A Nanobody Against a Bacterial CENP-V/GFA Domain, Round by Round

Our target is a bacterial protein containing a CENP-V/GFA domain, and the chain we are looking at may be just one domain of it.

The target sequence is: MAVSAVEGSCLCGQVRFSLLPPFEKMLHCHCARCRKGTGTGHATNLLIGKEQISWLSGEDLISRFDLPGAKSFGKWFCRSCGSPVPRLSRSGYVVVPAGSLDSDPGISPSGRIFWDSRASWSCEEGDLPTYSGYPES

The site spans strand residues, including Lys25, Leu27, Asn45, Leu47 and Tyr93, with loops contributing Glu24, Lys71, Ser72, Ser91, Ile113 and Phe114, and helices adding Arg33 and Glu51. Our binder is a nanobody of 118 residues, numbered straight along the chain and not by an antibody scheme.

The starting design is: QVQLVEYGGGSVQAGGYLRLSCVASGSIDFIVFTGWYRQAPGKERELVASIGLGDIIKYADSVKGRFTISRDNAKNTVYLQMNSLKPEDTAVYYCAAEVYSKDDRMYWGQGTQVTVSS

A model of the two together, with the target as the first chain:
């Protein structure tokens, strides 16, 4: 069975987009640029071709920051809420922040890149208490 | 890193056909485009055909309708089927791959000679 189209949105819901399968590559990037761009230990990016994305609404709300000195790194985001949205690379592939997806793309991350640049406080998995919601006393 | 090896070059008469293969190895999970380029003597290297994420395909106008690019992801191989070959298709054909990075990275094969006789 073919995977259906997957929609995504920014936090405020004004920027909306649709992705057409197939989805082939998803990965975690631990480089300093991705950490600063997300505010977290890594970015999780779905990589697609430019013809696989359609903007459903709010494309006029997208602001772009292209990092000076970088060939193809930037941050595209909703200027109303600040949430990252998909960005088109200069080479024609699209980098989709996986957290902006509203349904499951049917693939999981297959790798981590720039692992040696990871933050010392992230990527530890054992011994953390795990709660279904807020912890209770 | 990525290593690319081309196969299938050779000499044919005009109107003939050849099939080129490009086998990728190494850190191939991060390839976003693979393409065929060619360089004839005295000319600059030019894109012939490419295939990328989502099976997005591009062809040079001079080969459209005669050449077909395809891929077999299980074998990490990209093919170029070249039909109706003309003497002007004579060139060294290179496989190239772009790898996802903060800065674009291109890897190149050694090249394979294609010669089309009148």
């Amino acid at each position: 069975m073919a995977v259906s189209a997957v929609e995504g949105s920014c936090l405020c819901g004004q920027v909306r987009f649709s992705l057409l399968p197939p989805f082939e590559k998803m990965l975690h990037c631990h480089c300093a640029r991705c950490r600063k761009g997300t505010g977290t230990g890594h970015a999780t990016n779905l990589l697609i071709g430019k013809e696989q994305i359609s903007w459903l609404s709010g494309e006029d709300l997208i602001s772009r920051f292209d990092l000076p000195g970088a060939k193809s790194f930037g941050k595209w985001f909703c200027r109303s809420c600040g949430s990252p949205v998909p960005r088109l690379s200069r080479s024609g592939y699209v980098v989709v922040p996986a957290g902006s997806l509203d349904s499951d793309p049917g693939i999981s991350p297959s790798g981590r890149i720039f692992w040696d640049s990871r933050a010392s406080w992230s990527c530890e998995e054992g011994d953390l208490p795990t709660y279904s919601g807020y912890p209770e006393s | 890193q990525v290593q690319l090896v081309e196969y299938g070059g050779g000499s044919v008469q005009a109107g003939g056909y050849l099939r080129l293969s490009c086998v990728a190895s190494g850190s191939i999970d991060f390839i976003v485009f693979t393409g065929w380029y060619r360089q004839a003597p005295g000319k600059e290297r030019e894109l012939v055909a490419s295939i990328g994420l989502g099976d997005i395909i591009k062809y040079a106008d001079s080969v459209k309708g005669r050449f077909t690019i395809s891929r077999d992801n299980a074998k990490n191989t990209v093919y170029l089927q070249m039909n109706s070959l003309k003497p002007e298709d004579t060139a060294v054909y290179y496989c190239a791959a772009e790898v996802y990075s903060k800065d674009d990275r291109m890897y190149w094969g050694q090249g394979t000679q294609v010669t089309v006789s009148s």

Every structure and effect you will hear about comes from comparing computed models, and none has been measured. The residues we mutate always belong to the binder.

Round one changes Leu53 to Lys in CDR2 and Asp104 to Asn in CDR3. The leucine packs against the target's Lys25, Leu47 and Ile48, and the aspartate hydrogen bonds to its Ser72. Compared with the starting design, the predicted outcome is a large loss, and no reliable pose emerges. A positive charge among hydrophobic side chains and beside another lysine is a plausible cause, though we cannot separate the two mutations.

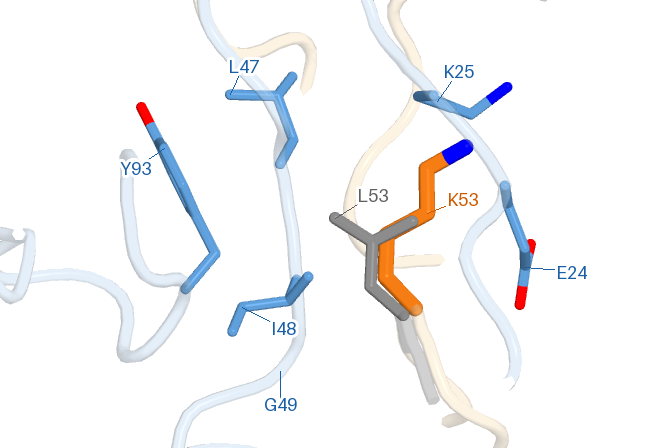
Leu53 to Lys, laid onto the earlier pose near the target's Lys25, Leu47 and Ile48, with the old side chain gray, the new one orange and target residues blue. Dashes in these pictures mark polar contacts in a single prediction; only those that persist from model to model count as bonds in the text.

Round two takes Val32 to Ile in CDR1 and Ile56 to Val in CDR2. The valine rests on the target's Tyr93, and the isoleucine on its Gly49 and Glu51. With these mutations, the modelled complex holds about as well as before. Ile32 keeps the tyrosine contact, while Val56 only grazes Gly49, so small hydrophobic adjustments seem tolerated. We keep the starting design.

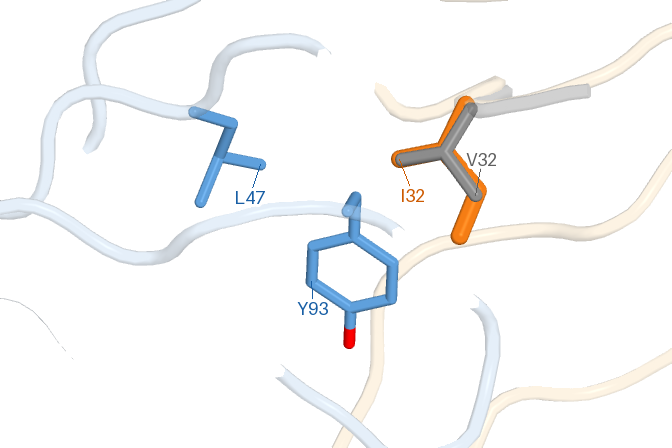
Val32 to Ile, with the target's Leu47 and Tyr93.

Round three pairs Ile31 to Phe with Asp103 to Glu. Ile31 just brushes the target's Lys25, while Asp103 packs against the target's Lys71 and hydrogen bonds to its backbone. With both in place, the binder is predicted to underperform the best design so far. Phe31 remains peripheral, and Glu103 loses the hydrogen bond, barely reaching the target's Arg33 and Lys71. The charge is unchanged, so the extra length may be the problem.

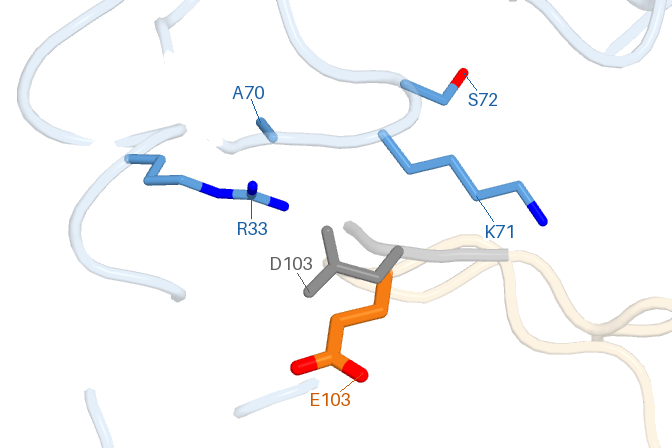
Asp103 to Glu, with the target's Arg33, Lys71 and Ser72.

Round four again takes Ile31 to Phe, now alongside Glu98 to Tyr. That glutamate hydrogen bonds to the target's Ser91. The pair is neutral for predicted binding, and we leave it behind. Tyr98 keeps the bond and packs against the serine, Phe31 finds no steady partner, and the binder's Asp103 stops packing against Lys71. Because Phe31 is tolerated here, suspicion for the previous loss falls on Glu103.

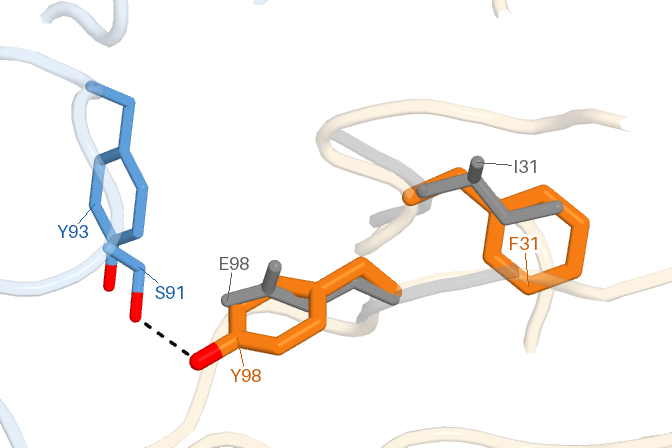
Glu98 to Tyr and Ile31 to Phe, with the target's Ser91 and Tyr93.

Round five combines Val32 to Ile, at the target's Tyr93, with Asp103 to Gly, at its Lys71. This combination is likely detrimental to binding in the model, relative to the best design so far. There is no dependable pose to inspect. Since Ile32 was tolerated earlier, the glycine is the likelier cause, removing a side chain and perhaps loosening CDR3.

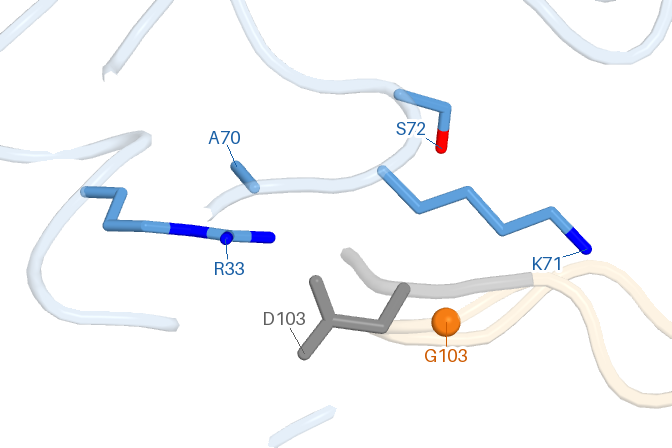
Asp103 to Gly, with the target's Arg33, Lys71 and Ser72.

Round six is Asp29 to Glu, a CDR1 residue whose backbone hydrogen bonds to the target's Lys25. The variant is computed to perform on par with the best design so far, which stays as it is. The bond survives, as we might expect when the main chain makes the contact.

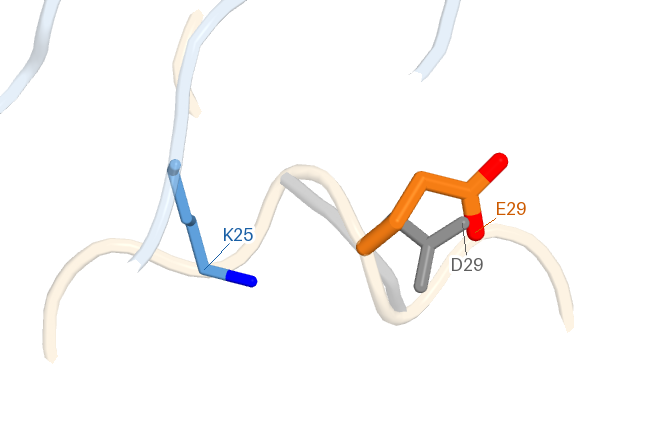
Asp29 to Glu, with the target's Lys25.

Round seven changes Gly54 to Phe and Tyr100 to Met. The glycine lies at the fringe of the target's Glu24 and Gln52. The tyrosine packs against its Leu27, Leu47, Tyr93 and Ile113, and hydrogen bonds to its Asn45. The predicted result is a large loss, with no trustworthy pose. Methionine offers neither the ring nor the hydroxyl, and phenylalanine may crowd CDR2, so either could be responsible.

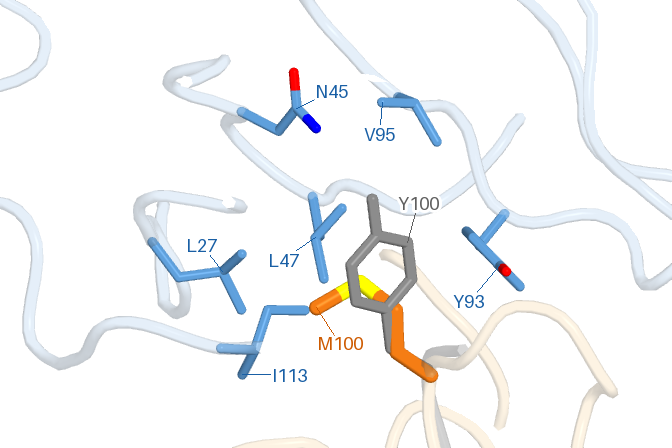
Tyr100 to Met, laid onto the earlier pose among the target's Leu27, Asn45, Leu47, Tyr93 and Ile113.

Round eight takes Val32 to Arg, where the valine leans on the target's Tyr93. Owing to this one mutation, the modelled complex weakens sharply and has no convincing pose. Isoleucine was accepted here, so this spot probably suits a compact hydrophobic group and cannot accommodate a long, charged one.

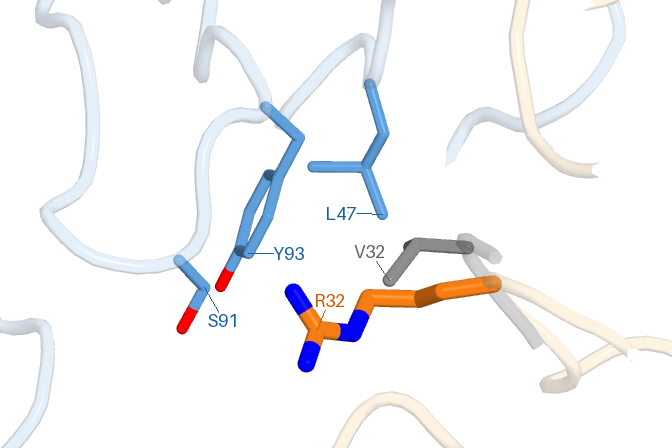
Val32 to Arg, with the target's Leu47, Ser91 and Tyr93.

Round nine is Lys102 to Glu, replacing a CDR3 lysine that packs against the target's Phe114. With the glutamate in place, the binder is predicted to outbind the best design so far. Glu102 keeps Phe114, adds packing against the target's Cys31 and Arg33, and forms a salt bridge with that arginine. Putting a negative charge near a positive one is the likely benefit, and we carry it forward.

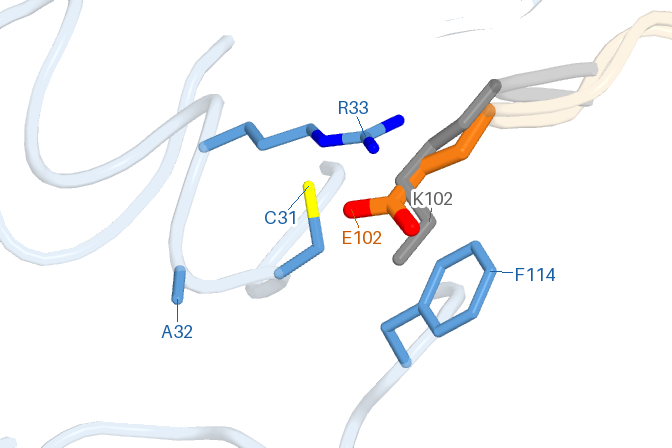
Lys102 to Glu, with the target's Cys31, Arg33 and Phe114.

Round ten changes Ile56 to Pro, where the isoleucine now touches the target's Glu51. This mutation is neutral for computed binding, and we do not adopt it. Proline makes no lasting contact, which suggests, as valine did, that this position contributes little.

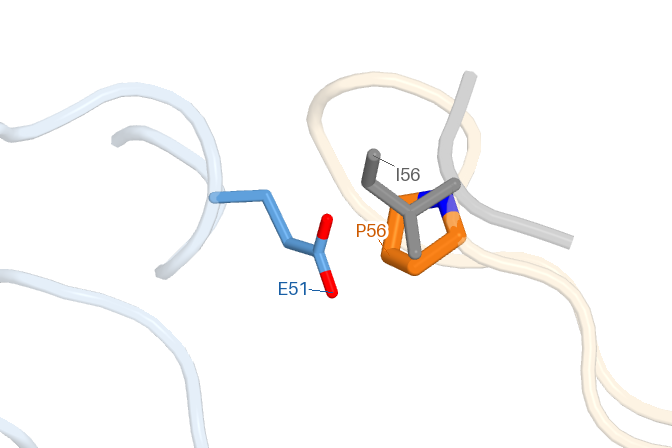
Ile56 to Pro, with the target's Glu51.

Round eleven brings Tyr100 to Trp and Asp103 to Thr. The tyrosine sits in its hydrophobic patch, bonded to the target's Asn45, while the aspartate now only skims the target's Arg33 and Lys71. Relative to the best design so far, the pair is predicted to be very detrimental, and no credible pose appears. Tryptophan may be too bulky, but the loss of the aspartate could matter too.

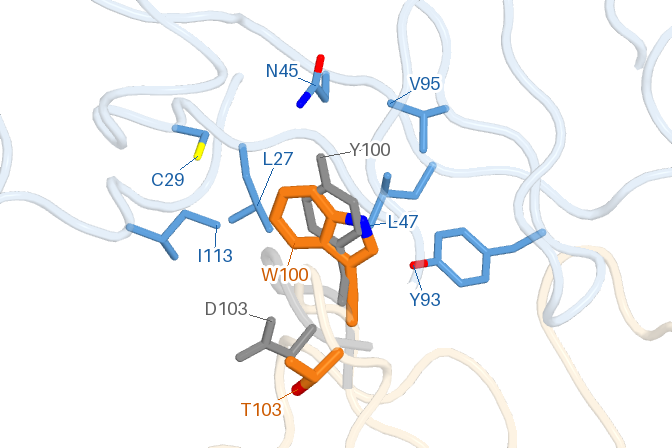
Tyr100 to Trp and Asp103 to Thr, with the target's Leu27, Asn45, Leu47, Tyr93 and Ile113.

Round twelve is Lys58 to Gln, at a CDR2 lysine that sits near the like charge of the target's Lys50. In the model, the variant performs on par with the best design so far. Glutamine removes the pairing without gaining a steady contact, so any repulsion was probably mild. Lys58 stays.

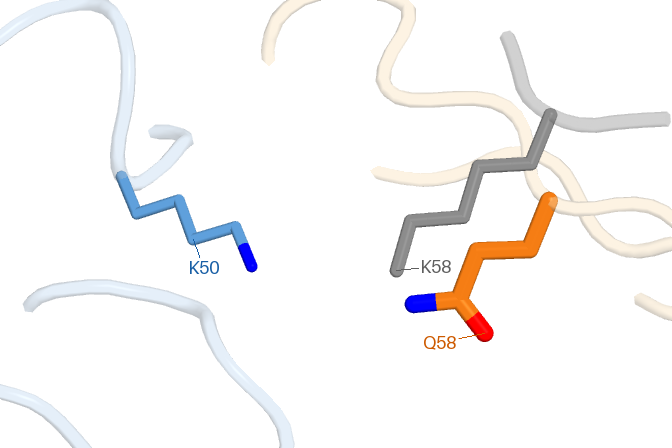
Lys58 to Gln, with the target's Lys50.

Round thirteen changes only Tyr100 to Leu, at the residue spanning the target's Leu27, Asn45, Leu47, Tyr93 and Ile113. The computed outcome is a large loss, with no reliable pose. This time we can assign the effect to position 100. Hydrophobic character alone seems insufficient, since leucine lacks the flat ring, the reach and the hydrogen bond of tyrosine.

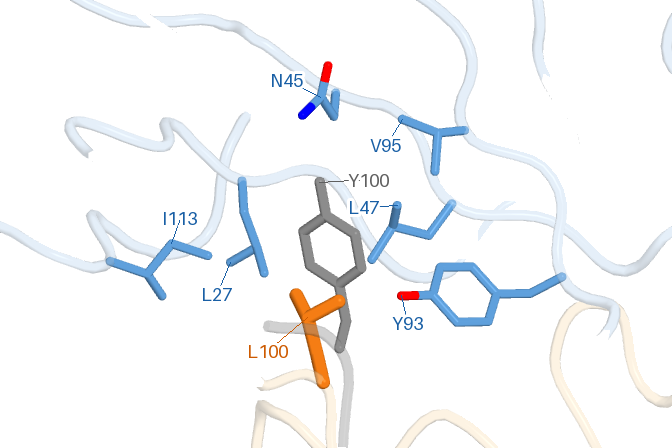
Tyr100 to Leu, with the target's Leu27, Asn45, Leu47, Tyr93 and Ile113.

Round fourteen takes Asp55 to Gly and Glu98 to Leu. The aspartate lies close to the target's Glu24, also negative, and the glutamate bonds to its Ser91. Owing to the pair, the modelled complex strengthens. Gly55 removes the like charge, Leu98 packs against the target's Tyr93, and the binder's Asp104 picks up a hydrogen bond to Ser91. Less repulsion and better packing could each help, and we keep both mutations.

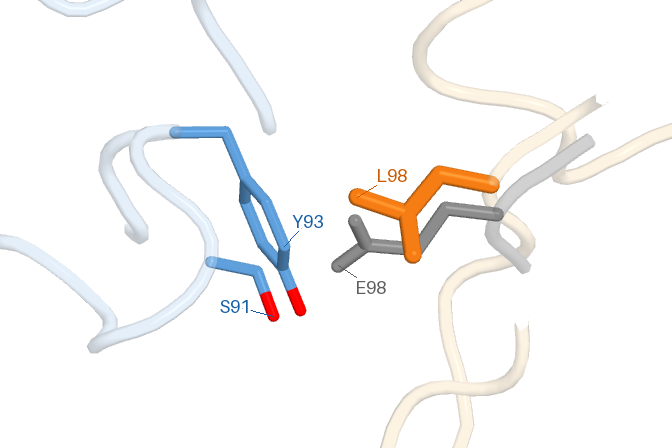
Glu98 to Leu, with the target's Ser91 and Tyr93.

Round fifteen combines Asp29 to Glu with Phe30 to Leu. Asp29 has its backbone bond to the target's Lys25, and Phe30 packs against its Leu27 and Ile113. With these in place, the binder is predicted to outbind the best design so far, and both go forward. Glu29 keeps the bond, but Leu30 hardly touches those partners, and the binder's Glu102 loses its packing and salt bridge with Arg33. The contacts do not explain this gain. Glu29 alone was neutral earlier, which hints at Leu30 without proving it.

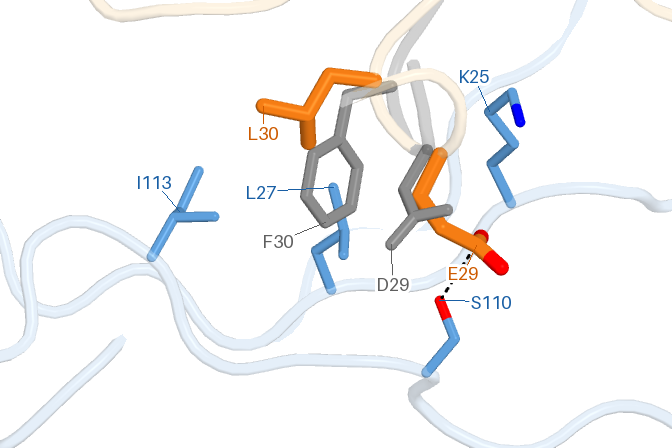
Phe30 to Leu and Asp29 to Glu, with the target's Lys25, Leu27 and Ile113.

Round sixteen is Ile31 to Met, at a residue that scarcely meets the target's Lys25. The mutation is neutral for predicted binding, so Ile31 stays. Methionine is just as peripheral, and new contacts elsewhere, from the binder's Gly54 to Glu24 and its Asp104 to Ser72, bring no clear benefit.

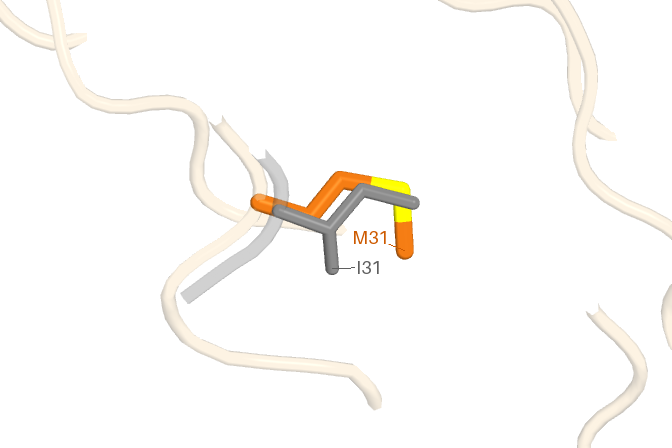
Ile31 to Met, with no target residue near enough to draw.

Round seventeen pairs Gly54 to Ser with Tyr100 to Phe. The glycine lightly touches the target's Pro22, Glu24 and Gln52, and the tyrosine holds its usual partners, including Leu27 and Asn45. In the model, the pair is likely detrimental relative to the best design so far. Ser54 makes hydrogen bonds with Pro22, Glu24 and Gln52. Phe100 still packs against Leu47, Tyr93 and Ile113, but loses Leu27 and the bond to Asn45. The missing hydroxyl plausibly outweighs the serine's new bonds, although neither mutation is tested alone.

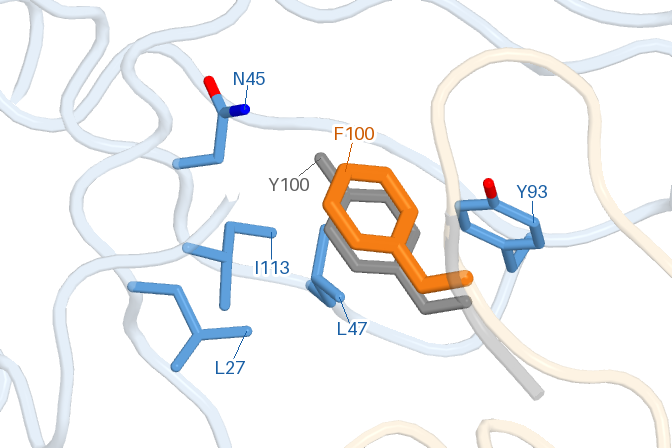
Tyr100 to Phe, with the target's Leu27, Asn45, Leu47, Tyr93 and Ile113.

Round eighteen changes Asp104 to His. The aspartate now hydrogen bonds to the target's Ser91 and Tyr93 and packs against that tyrosine. This variant is predicted to perform far worse than the best design so far. Histidine bonds to and packs against Ser72 and Tyr93, but gives up Ser91. Meanwhile the binder's Glu102 loses Phe114, and its Asp103 loses both packing against Lys71 and a salt bridge it had acquired with Arg33. The larger, mostly uncharged ring probably displaces this stretch of CDR3.

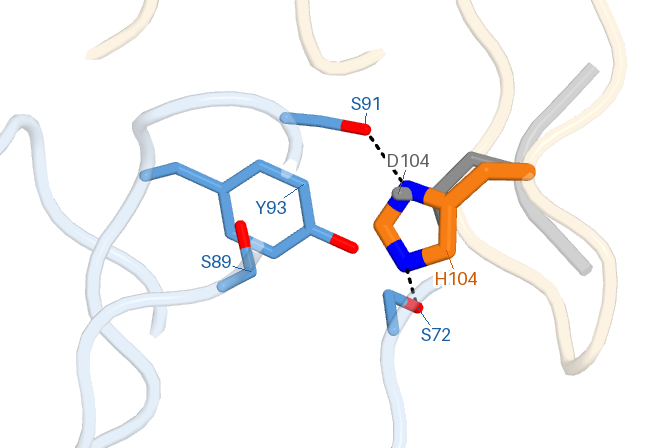
Asp104 to His, with the target's Ser72, Ser91 and Tyr93.

The best design overall is therefore the one from round fifteen, carrying Asp29 to Glu, Phe30 to Leu, Asp55 to Gly, Glu98 to Leu and Lys102 to Glu. It is predicted to bind far better than the start, with moderate confidence in the modelled interface.

Its sequence is: QVQLVEYGGGSVQAGGYLRLSCVASGSIELIVFTGWYRQAPGKERELVASIGLGGIIKYADSVKGRFTISRDNAKNTVYLQMNSLKPEDTAVYYCAALVYSEDDRMYWGQGTQVTVSS

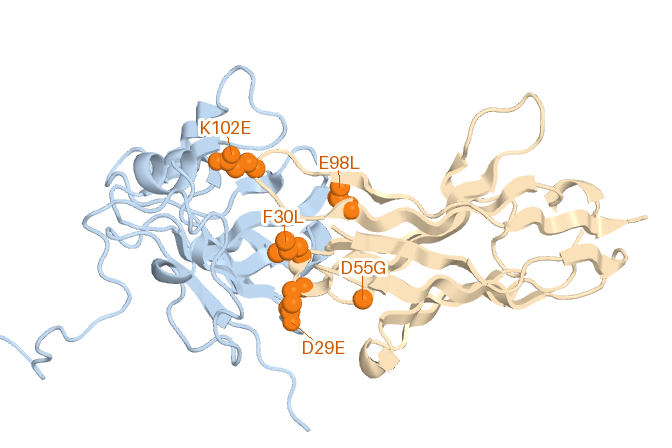
The final complex, with the target pale blue, the binder pale orange and the side chains that differ from the start as orange spheres.

So what does this target want? The predictions favor a tyrosine at binder position 100, with its ring against the target's Leu27, Leu47, Tyr93 and Ile113 and its hydroxyl at Asn45. They favor a compact hydrophobic residue at 32, against Tyr93, and probably leucine at 53, against Lys25, Leu47 and Ile48. They also favor an acidic run in CDR3: Glu102 by the target's Cys31 and Phe114, Asp103 by its Arg33 and Lys71, and Asp104 by its Ser91 and Tyr93.

Around that core, the models prefer Gly55 together with Leu98, and Glu29 together with Leu30. The binder's Arg71 keeps a salt bridge to the target's Glu24, though its importance is untested, and positions 31, 56 and 58 look forgiving. The predictions argue against replacing Tyr100, putting positive charges at 32, 102 or possibly 53, and exchanging the short aspartates at 103 and 104, even for residues that make contacts of their own.